# Editing a nanobody against an Actinomycetospora FAD-binding protein

How do you cover a surface that is partly oily and partly charged? That was the problem posed by this site on an FAD-binding protein from Actinomycetospora, where helices carrying alanines and leucines also carry glutamate and arginine, with a short strand alongside. Covering nonpolar groups is generally favorable, but covering a charge strips away water that something must replace.

The target sequence, possibly one domain of the protein, was: MRGPGWTSEALLTLDALVDGPVHPPFSVDAALELALARPLPVRTQRRVVAVVGATGTADVARVLAWAAEHDIEVVVLGVGGGHAARSGDRPVVALSLTRADRTVADPARGTVRAGVGAAWAAVRRVAVDAAPRPSTAFARPGTVAAALGATTLRGATVVTGDGVVHTLPGPGCATELWWALRAHPGAVGVVTAVVLDARYTTAVMPRERTAAAELLRLVQLSRRHDPAGLLGVPHPL

The starting nanobody was: QVQLVESGGGLVQVGGSLRLSCVVSGSITSKNWLGWYRQAPGKRREMVADISGKGTAVYAGSVKGRFTISRDNAKKTSYLQMNNVKPEDTGVYYCKLPGRNGYWGQGTQVTVSS

Predicted starting complex, target first:
Amino acid sequence: MRGPGWTSEALLTLDALVDGPVHPPFSVDAALELALARPLPVRTQRRVVAVVGATGTADVARVLAWAAEHDIEVVVLGVGGGHAARSGDRPVVALSLTRADRTVADPARGTVRAGVGAAWAAVRRVAVDAAPRPSTAFARPGTVAAALGATTLRGATVVTGDGVVHTLPGPGCATELWWALRAHPGAVGVVTAVVLDARYTTAVMPRERTAAAELLRLVQLSRRHDPAGLLGVPHPL
Amino acid sequence: QVQLVESGGGLVQVGGSLRLSCVVSGSITSKNWLGWYRQAPGKRREMVADISGKGTAVYAGSVKGRFTISRDNAKKTSYLQMNNVKPEDTGVYYCKLPGRNGYWGQGTQVTVSS
Repeated sequence: MRGPGWTSEALLTLDALVDGPVHPPFSVDAALELALARPLPVRTQRRVVAVVGATGTADVARVLAWAAEHDIEVVVLGVGGGHAARSGDRPVVALSLTRADRTVADPARGTVRAGVGAAWAAVRRVAVDAAPRPSTAFARPGTVAAALGATTLRGATVVTGDGVVHTLPGPGCATELWWALRAHPGAVGVVTAVVLDARYTTAVMPRERTAAAELLRLVQLSRRHDPAGLLGVPHPL
Repeated sequence: QVQLVESGGGLVQVGGSLRLSCVVSGSITSKNWLGWYRQAPGKRREMVADISGKGTAVYAGSVKGRFTISRDNAKKTSYLQMNNVKPEDTGVYYCKLPGRNGYWGQGTQVTVSS
């Protein structure tokens, strides 16, 4: 059991390690961040000790490393599918990615790198610098995060539960992480940014079902890259 | 009033080693993290490593196993040991104090030659 005042100490500590805002769980600003997301289960919401507005990959990596050090669960807001919070008494940090929205064209490659909090309208605006007639797949409402499983990606940045930042695709373990991201976004880490082909990006339907061998593979990857179980397990809902 | 001053940059051969230092002047605590970032020509500034006051480190996957971040709290200094360097490690390396009122250093150039 954590001692008196632990929540206040955690808020001060988080405020010194992230560039973005840190909100107490029942503040107006926390309510605004939570309103942009699917409602958390009541048992999970009662355990939330902070809502962190991460500005990008480094904030996420520092939060995950800090959470592992203190046995704190992290729930990512606004990403479809997500993870079920584990049962127990662990404090929860809710991680908002709406501020991870930096969007940059790469004209040489005809691509756009977008933080997952970016609105598709912002992606479209930037994409004209990467392609004369940008992909019509960018003409949709909402954020990149909400459509990760429904969008063909050229690449992504993922922070795994151990705080390691991966640029995908890539050699070694990045190959399996790249497969996992495309099979079940968010299953093995926090996606902070994606790379999109500005000339051609297609909408794809998420898989309707996952084979038993794929599910086992996802669980094994999650245990390898999130040994403290900070991100929980893929939620069956 | 926090200032960060990097040193130790320079030319290094592929496969070689280099150690960067960042001295922080001003008031910081053990709650503060210290980070190293880099920017290659024509690319965005990216995280390389961050370290907590207790010594917990996080790394970009591209440098994990080759680079080691450390800190000396008494000297208010962060170190980045770069081993087995590659051409893609070339760039300007910046020290950072994270937080809402975070600070950046001026940067030190690292050039990896074959």

Every structure and binding outcome here came from a prediction model, and none was measured. Residues are numbered sequentially along each chain, without an antibody numbering scheme. Each variant was made from the best design up to that point, which I will call the parent.

1. The first edit was lysine 31 to serine, and the predicted binding was weaker than the parent's. Lys31, in the nanobody's CDR1 loop, had formed a salt bridge with Glu9 on a target helix. Serine, short and uncharged, made no lasting contact with the target, so the lost charge pair was the likely cost.

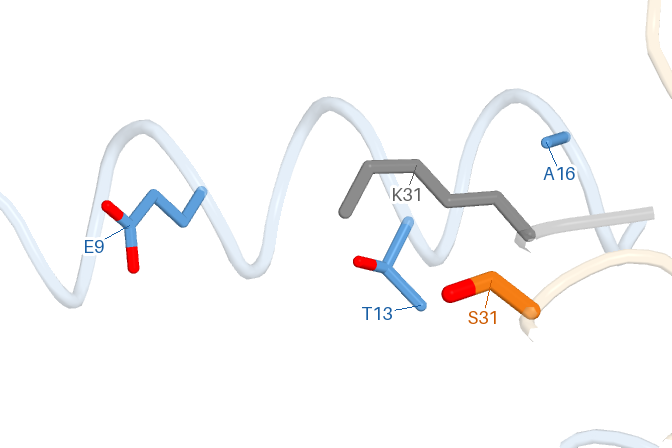
Lysine 31 to serine beside target Glu9, Thr13 and Ala16, with the old side chain gray, the new one orange and target residues blue. Here and below, any dashes link polar atoms that lie close in one sampled model; the description keeps to bonds found in a majority of the models.

2. Aspartate 50 to tryptophan, compared with the parent, was predicted to reduce affinity greatly. Asp50 in CDR2 had rested against the target's Arg62 and formed a salt bridge with it. The variant had no reliable pose, so I cannot describe its contacts. Tryptophan removed the arginine's negative partner and added a bulky ring, and either could have hurt.

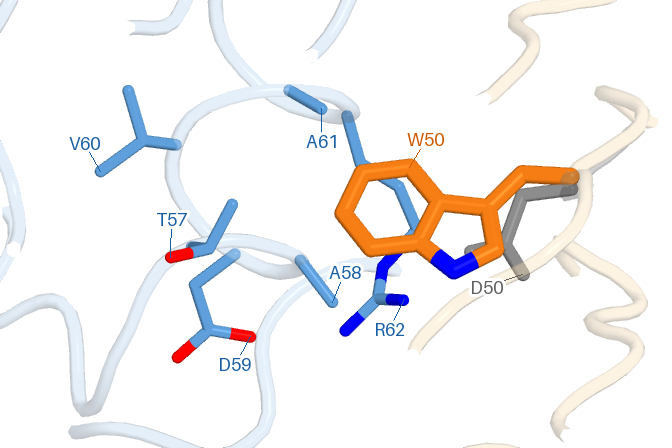
Aspartate 50 to tryptophan, laid onto the parent's pose, with target Thr57 through Arg62.

3. With lysine 31 to proline, binding dropped steeply, per the model. The salt bridge to target Glu9 was again impossible, and this time the model could not place the nanobody with confidence. Proline restricts the backbone and lacks an amide hydrogen, so it may have distorted CDR1 as well as removing its charge.

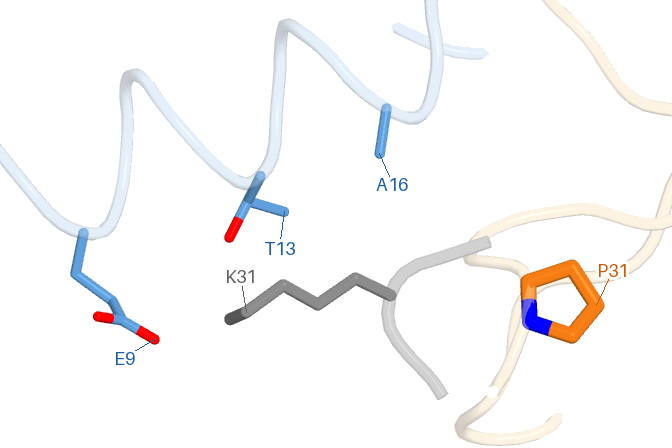
Lysine 31 to proline, laid onto the parent's pose, near target Glu9, Thr13 and Ala16.

4. Lysine 31 to arginine, together with valine 58 to isoleucine, improved predicted binding. Arg31 kept the salt bridge to target Glu9 and also lay against Leu12 and Thr13. In CDR2, Val58 had touched target Ala61 and Gly163, whereas the larger Ile58 touched Ala61 and Arg62. Both edits plausibly gave a closer fit to the helices, but neither was tested alone, so I cannot divide the credit. Both were carried forward in the new parent.

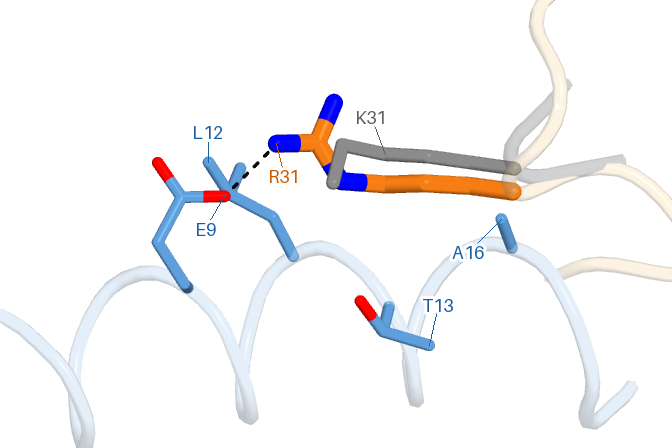
Lysine 31 to arginine, with target Glu9, Leu12, Thr13 and Ala16.

5. For the threonine 56 to tyrosine variant, the computed strength of binding shrank. Thr56 in CDR2 had made a hydrogen bond to the target's Glu69. Tyrosine instead leaned on Ala65 and reached the backbone of Asp162 with a hydrogen bond. Those new contacts apparently did not repay the loss of a short hydroxyl side chain placed beside a carboxylate.

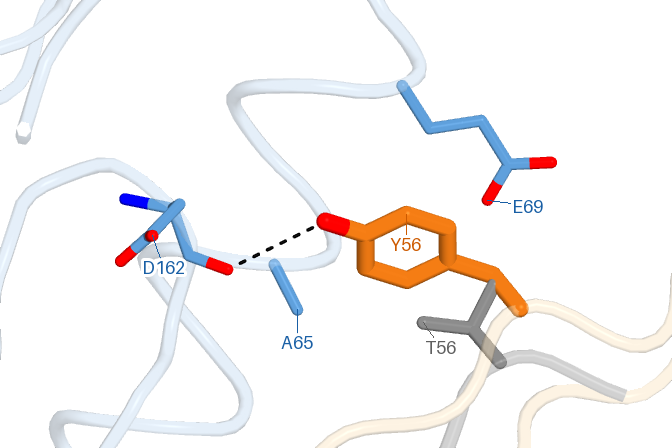
Threonine 56 to tyrosine, with target Ala65, Glu69 and Asp162.

6. The next variant combined glycine 99 to lysine with arginine 100 to leucine, and the prediction was for much weaker binding. In the parent's CDR3, the Gly99 backbone had hydrogen bonded to target Asp19. Arg100 had made a backbone-to-backbone hydrogen bond with target Val18 and covered Gly20 and Pro21. No dependable pose emerged for the variant. The edits may have disturbed the loop's shape, though neither could be singled out.

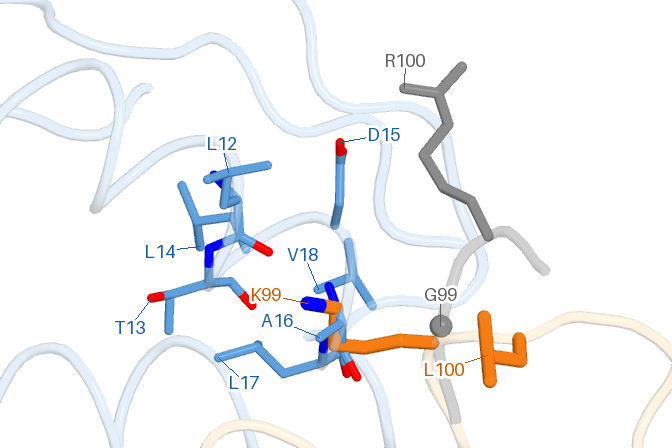
Glycine 99 to lysine and arginine 100 to leucine, laid onto the parent's pose, with target Leu12 through Val18.

7. Arginine 31 to glycine plus arginine 100 to lysine was predicted to reduce affinity sharply relative to the parent. Gly31 gave up the salt bridge to target Glu9 and the packing on Leu12 and Thr13. Lys100 kept the backbone bond to target Val18 and found a salt bridge with Asp15, but left Gly20 and Pro21. The earlier losses at position 31 made the glycine a reasonable suspect, although this pair could not settle the question.

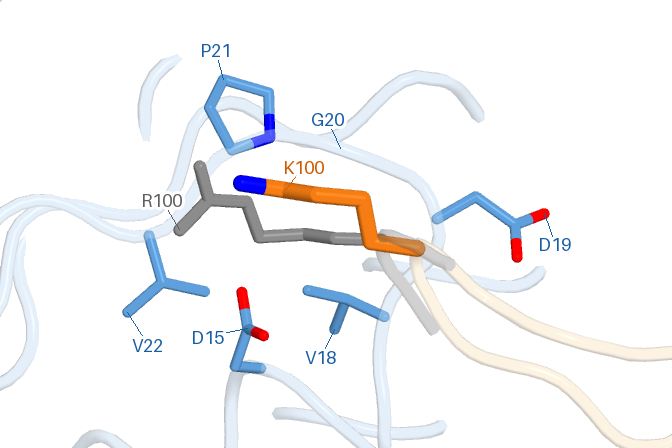
Arginine 100 to lysine, with target Asp15 and Val18 through Val22.

8. With proline 98 to phenylalanine, modelled binding held about steady. Pro98 in CDR3 had rested on target Arg62; the phenyl ring touched both Arg62 and Leu17, and the pose shifted. The nanobody's Trp33 moved from target Arg62 to Trp66, while its Ser52 hydrogen bonded to target Glu69 and its Lys54 packed against that glutamate. Meanwhile, binder Arg31 lost its hold on Leu12 and Thr13. Gains and losses seemed to cancel, and the parent was kept.

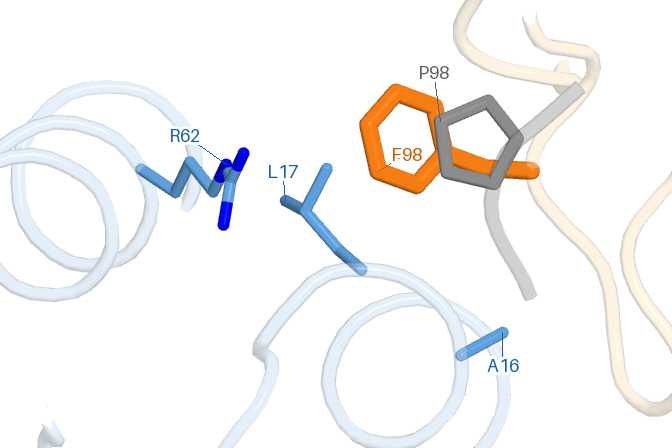
Proline 98 to phenylalanine, with the old binder laid onto the new pose, beside target Ala16, Leu17 and Arg62.

9. Lysine 96 to arginine, paired with glycine 99 to lysine, greatly weakened predicted binding. In CDR3, Arg96 retained the salt bridge to target Asp19 and no longer put a positive charge near Arg62, while Lys99 kept the backbone bond to Asp19. The losses appeared elsewhere: binder Met47 left target Ala58, and binder Arg100 lost its backbone bond to Val18. The edits may therefore have unsettled their surroundings while preserving their own bonds.

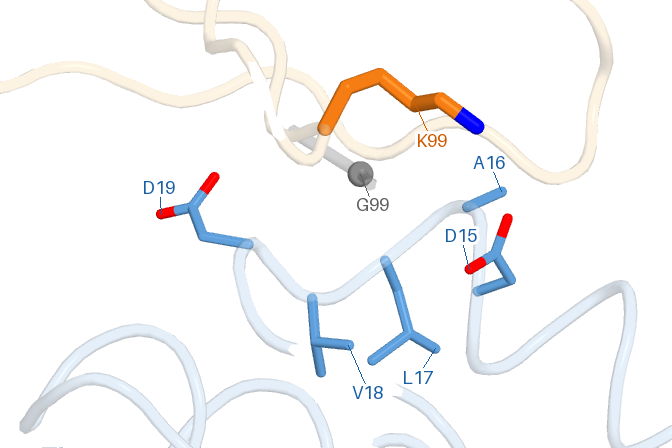
Glycine 99 to lysine, with target Asp15 through Asp19.

10. For the glycine 99 to asparagine variant, the predicted strength of binding fell a long way. Asn99 touched target Ala16, but the backbone bond to Asp19 disappeared, as did the one between binder Arg100 and target Val18. Glycine allows backbone angles that most residues resist, and this loop may have needed that freedom to line up its hydrogen bonds.

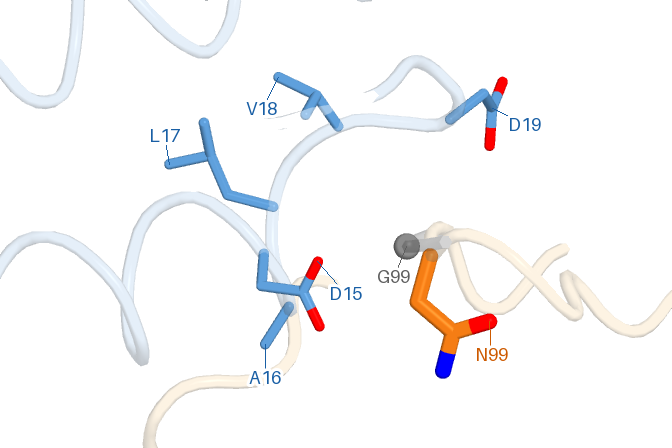
Glycine 99 to asparagine, with target Asp15 through Asp19.

11. Lysine 96 to arginine on its own was computed to bind more weakly than the parent. The salt bridge to target Asp19 survived and the close approach to Arg62's like charge was gone, so the contacts did not explain the decline. It was milder than in variant 9, suggesting that Lys99 had added to the loss there.

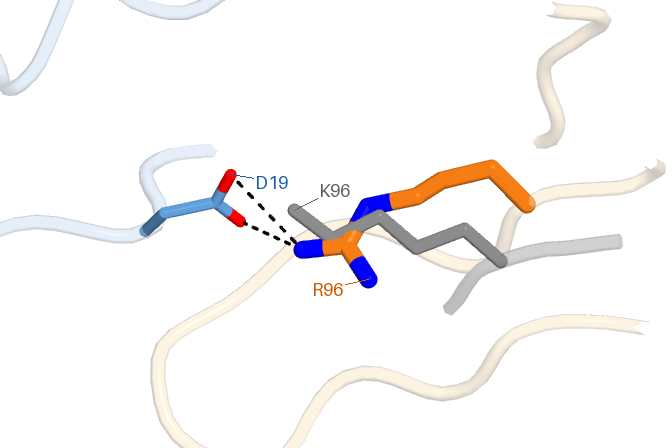
Lysine 96 to arginine, with target Asp19.

12. Glycine 99 to arginine was expected to lower affinity compared with the parent. Like asparagine, arginine traded the backbone bond to target Asp19 for contact with Ala16. Here, though, the neighboring bond to target Val18 was not lost, which may be why the penalty was smaller. Since the larger residue did less harm, loop geometry seemed a better explanation than bulk alone.

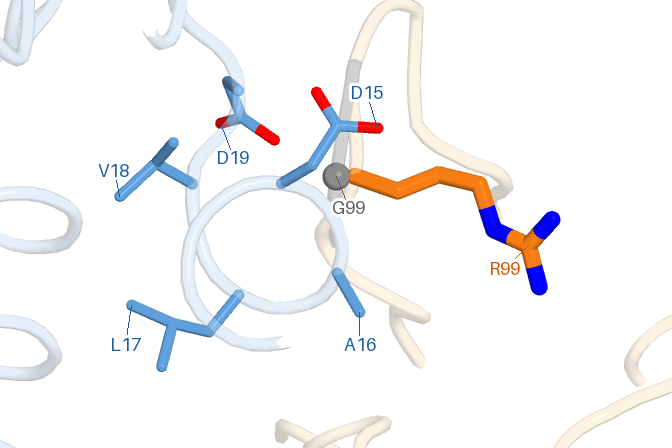
Glycine 99 to arginine, with target Asp15 through Asp19.

13. With serine 52 to lysine, binding dropped heavily, per the model. Ser52 in CDR2 had only grazed target Glu69. A lysine could in principle pair with that glutamate, but the variant gave no trustworthy pose. Perhaps there was too little room for a long, charged side chain.

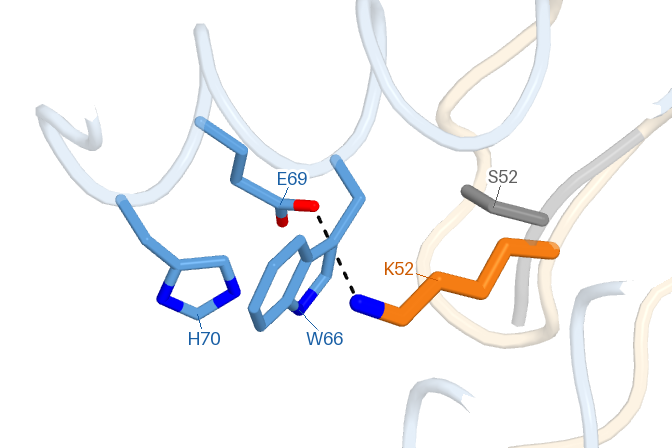
Serine 52 to lysine, with target Trp66, Glu69 and His70.

14. Aspartate 50 to leucine severely weakened predicted binding. Leucine is much closer to aspartate in size than tryptophan is, yet the model again found no convincing placement. Both replacements removed the salt bridge to target Arg62, which pointed to charge as the common cause. A covered arginine is costly without a polar partner.

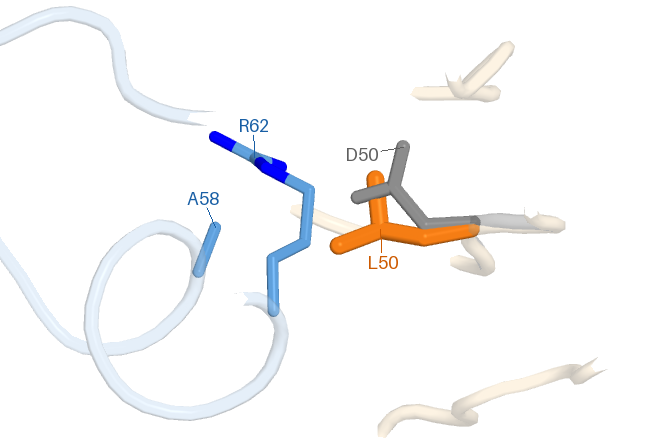
Aspartate 50 to leucine, laid onto the parent's pose, with target Ala58 and Arg62.

15. For the proline 98 to tyrosine variant, the predicted strength of binding grew. Where proline had simply rested on target Arg62, tyrosine hydrogen bonded to it and packed against Leu17. The pose shifted with familiar effects: binder Ser52 and Lys54 engaged target Glu69, Arg31 left Leu12 and Thr13, and Trp33 left Arg62. The binder's framework Lys64 also gained a hydrogen bond to the backbone of target Val165. Tyrosine differs from phenylalanine only by a hydroxyl, so that group probably made the difference, through Arg62 or through the adjusted pose. This edit was kept.

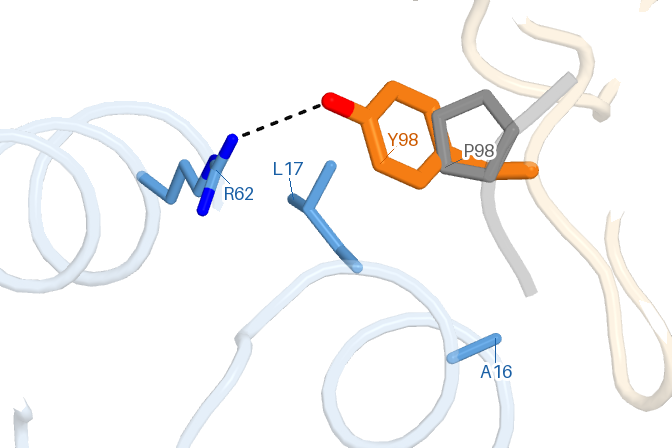
Proline 98 to tyrosine, with the old binder laid onto the new pose, beside target Ala16, Leu17 and Arg62.

The best design thus carried lysine 31 to arginine, valine 58 to isoleucine and proline 98 to tyrosine. It was predicted to bind far better than the starting nanobody, with a confidently modelled interface.

Its sequence was: QVQLVESGGGLVQVGGSLRLSCVVSGSITSRNWLGWYRQAPGKRREMVADISGKGTAIYAGSVKGRFTISRDNAKKTSYLQMNNVKPEDTGVYYCKLYGRNGYWGQGTQVTVSS

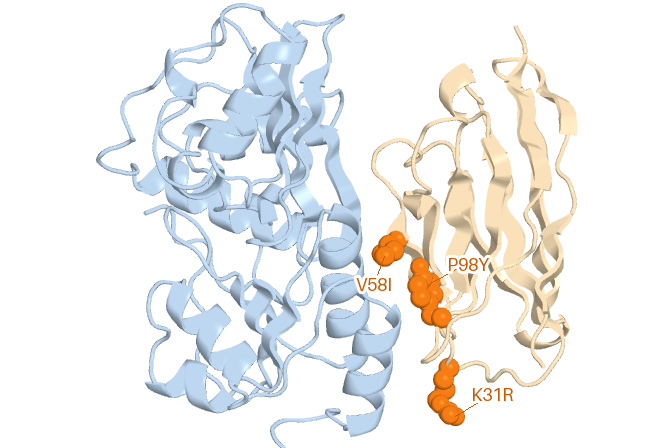
The final complex, with the target pale blue, the binder pale orange and side chains that differ from the start as orange spheres.

So what does this target want? Above all, the predictions favored partners for its charged helical residues. Target Arg62 was met by binder Asp50, with hydrogen bonds from Tyr37 and Tyr98. Target Glu9 was best served by a long, positive side chain at binder position 31, and target Glu69 by the small hydroxyl residues Ser52 and Thr56.

Around these polar contacts, binder Trp33 and Tyr98 covered target Leu17, Met47 covered Ala58, Ile58 lay on Ala61 and Arg62, and Lys64 engaged the strand from Val164 to His166. Of these, only positions 58 and 98 were varied, and at 98 the predictions favored an aromatic ring that could also hydrogen bond.

They disfavored hydrophobic replacements at binder position 50, loss of the charge at 31, lysine at 52 and tyrosine at 56. They also favored leaving Lys96 and Gly99 alone, although those were tested before the final shift in pose and were not among the final design's contacts.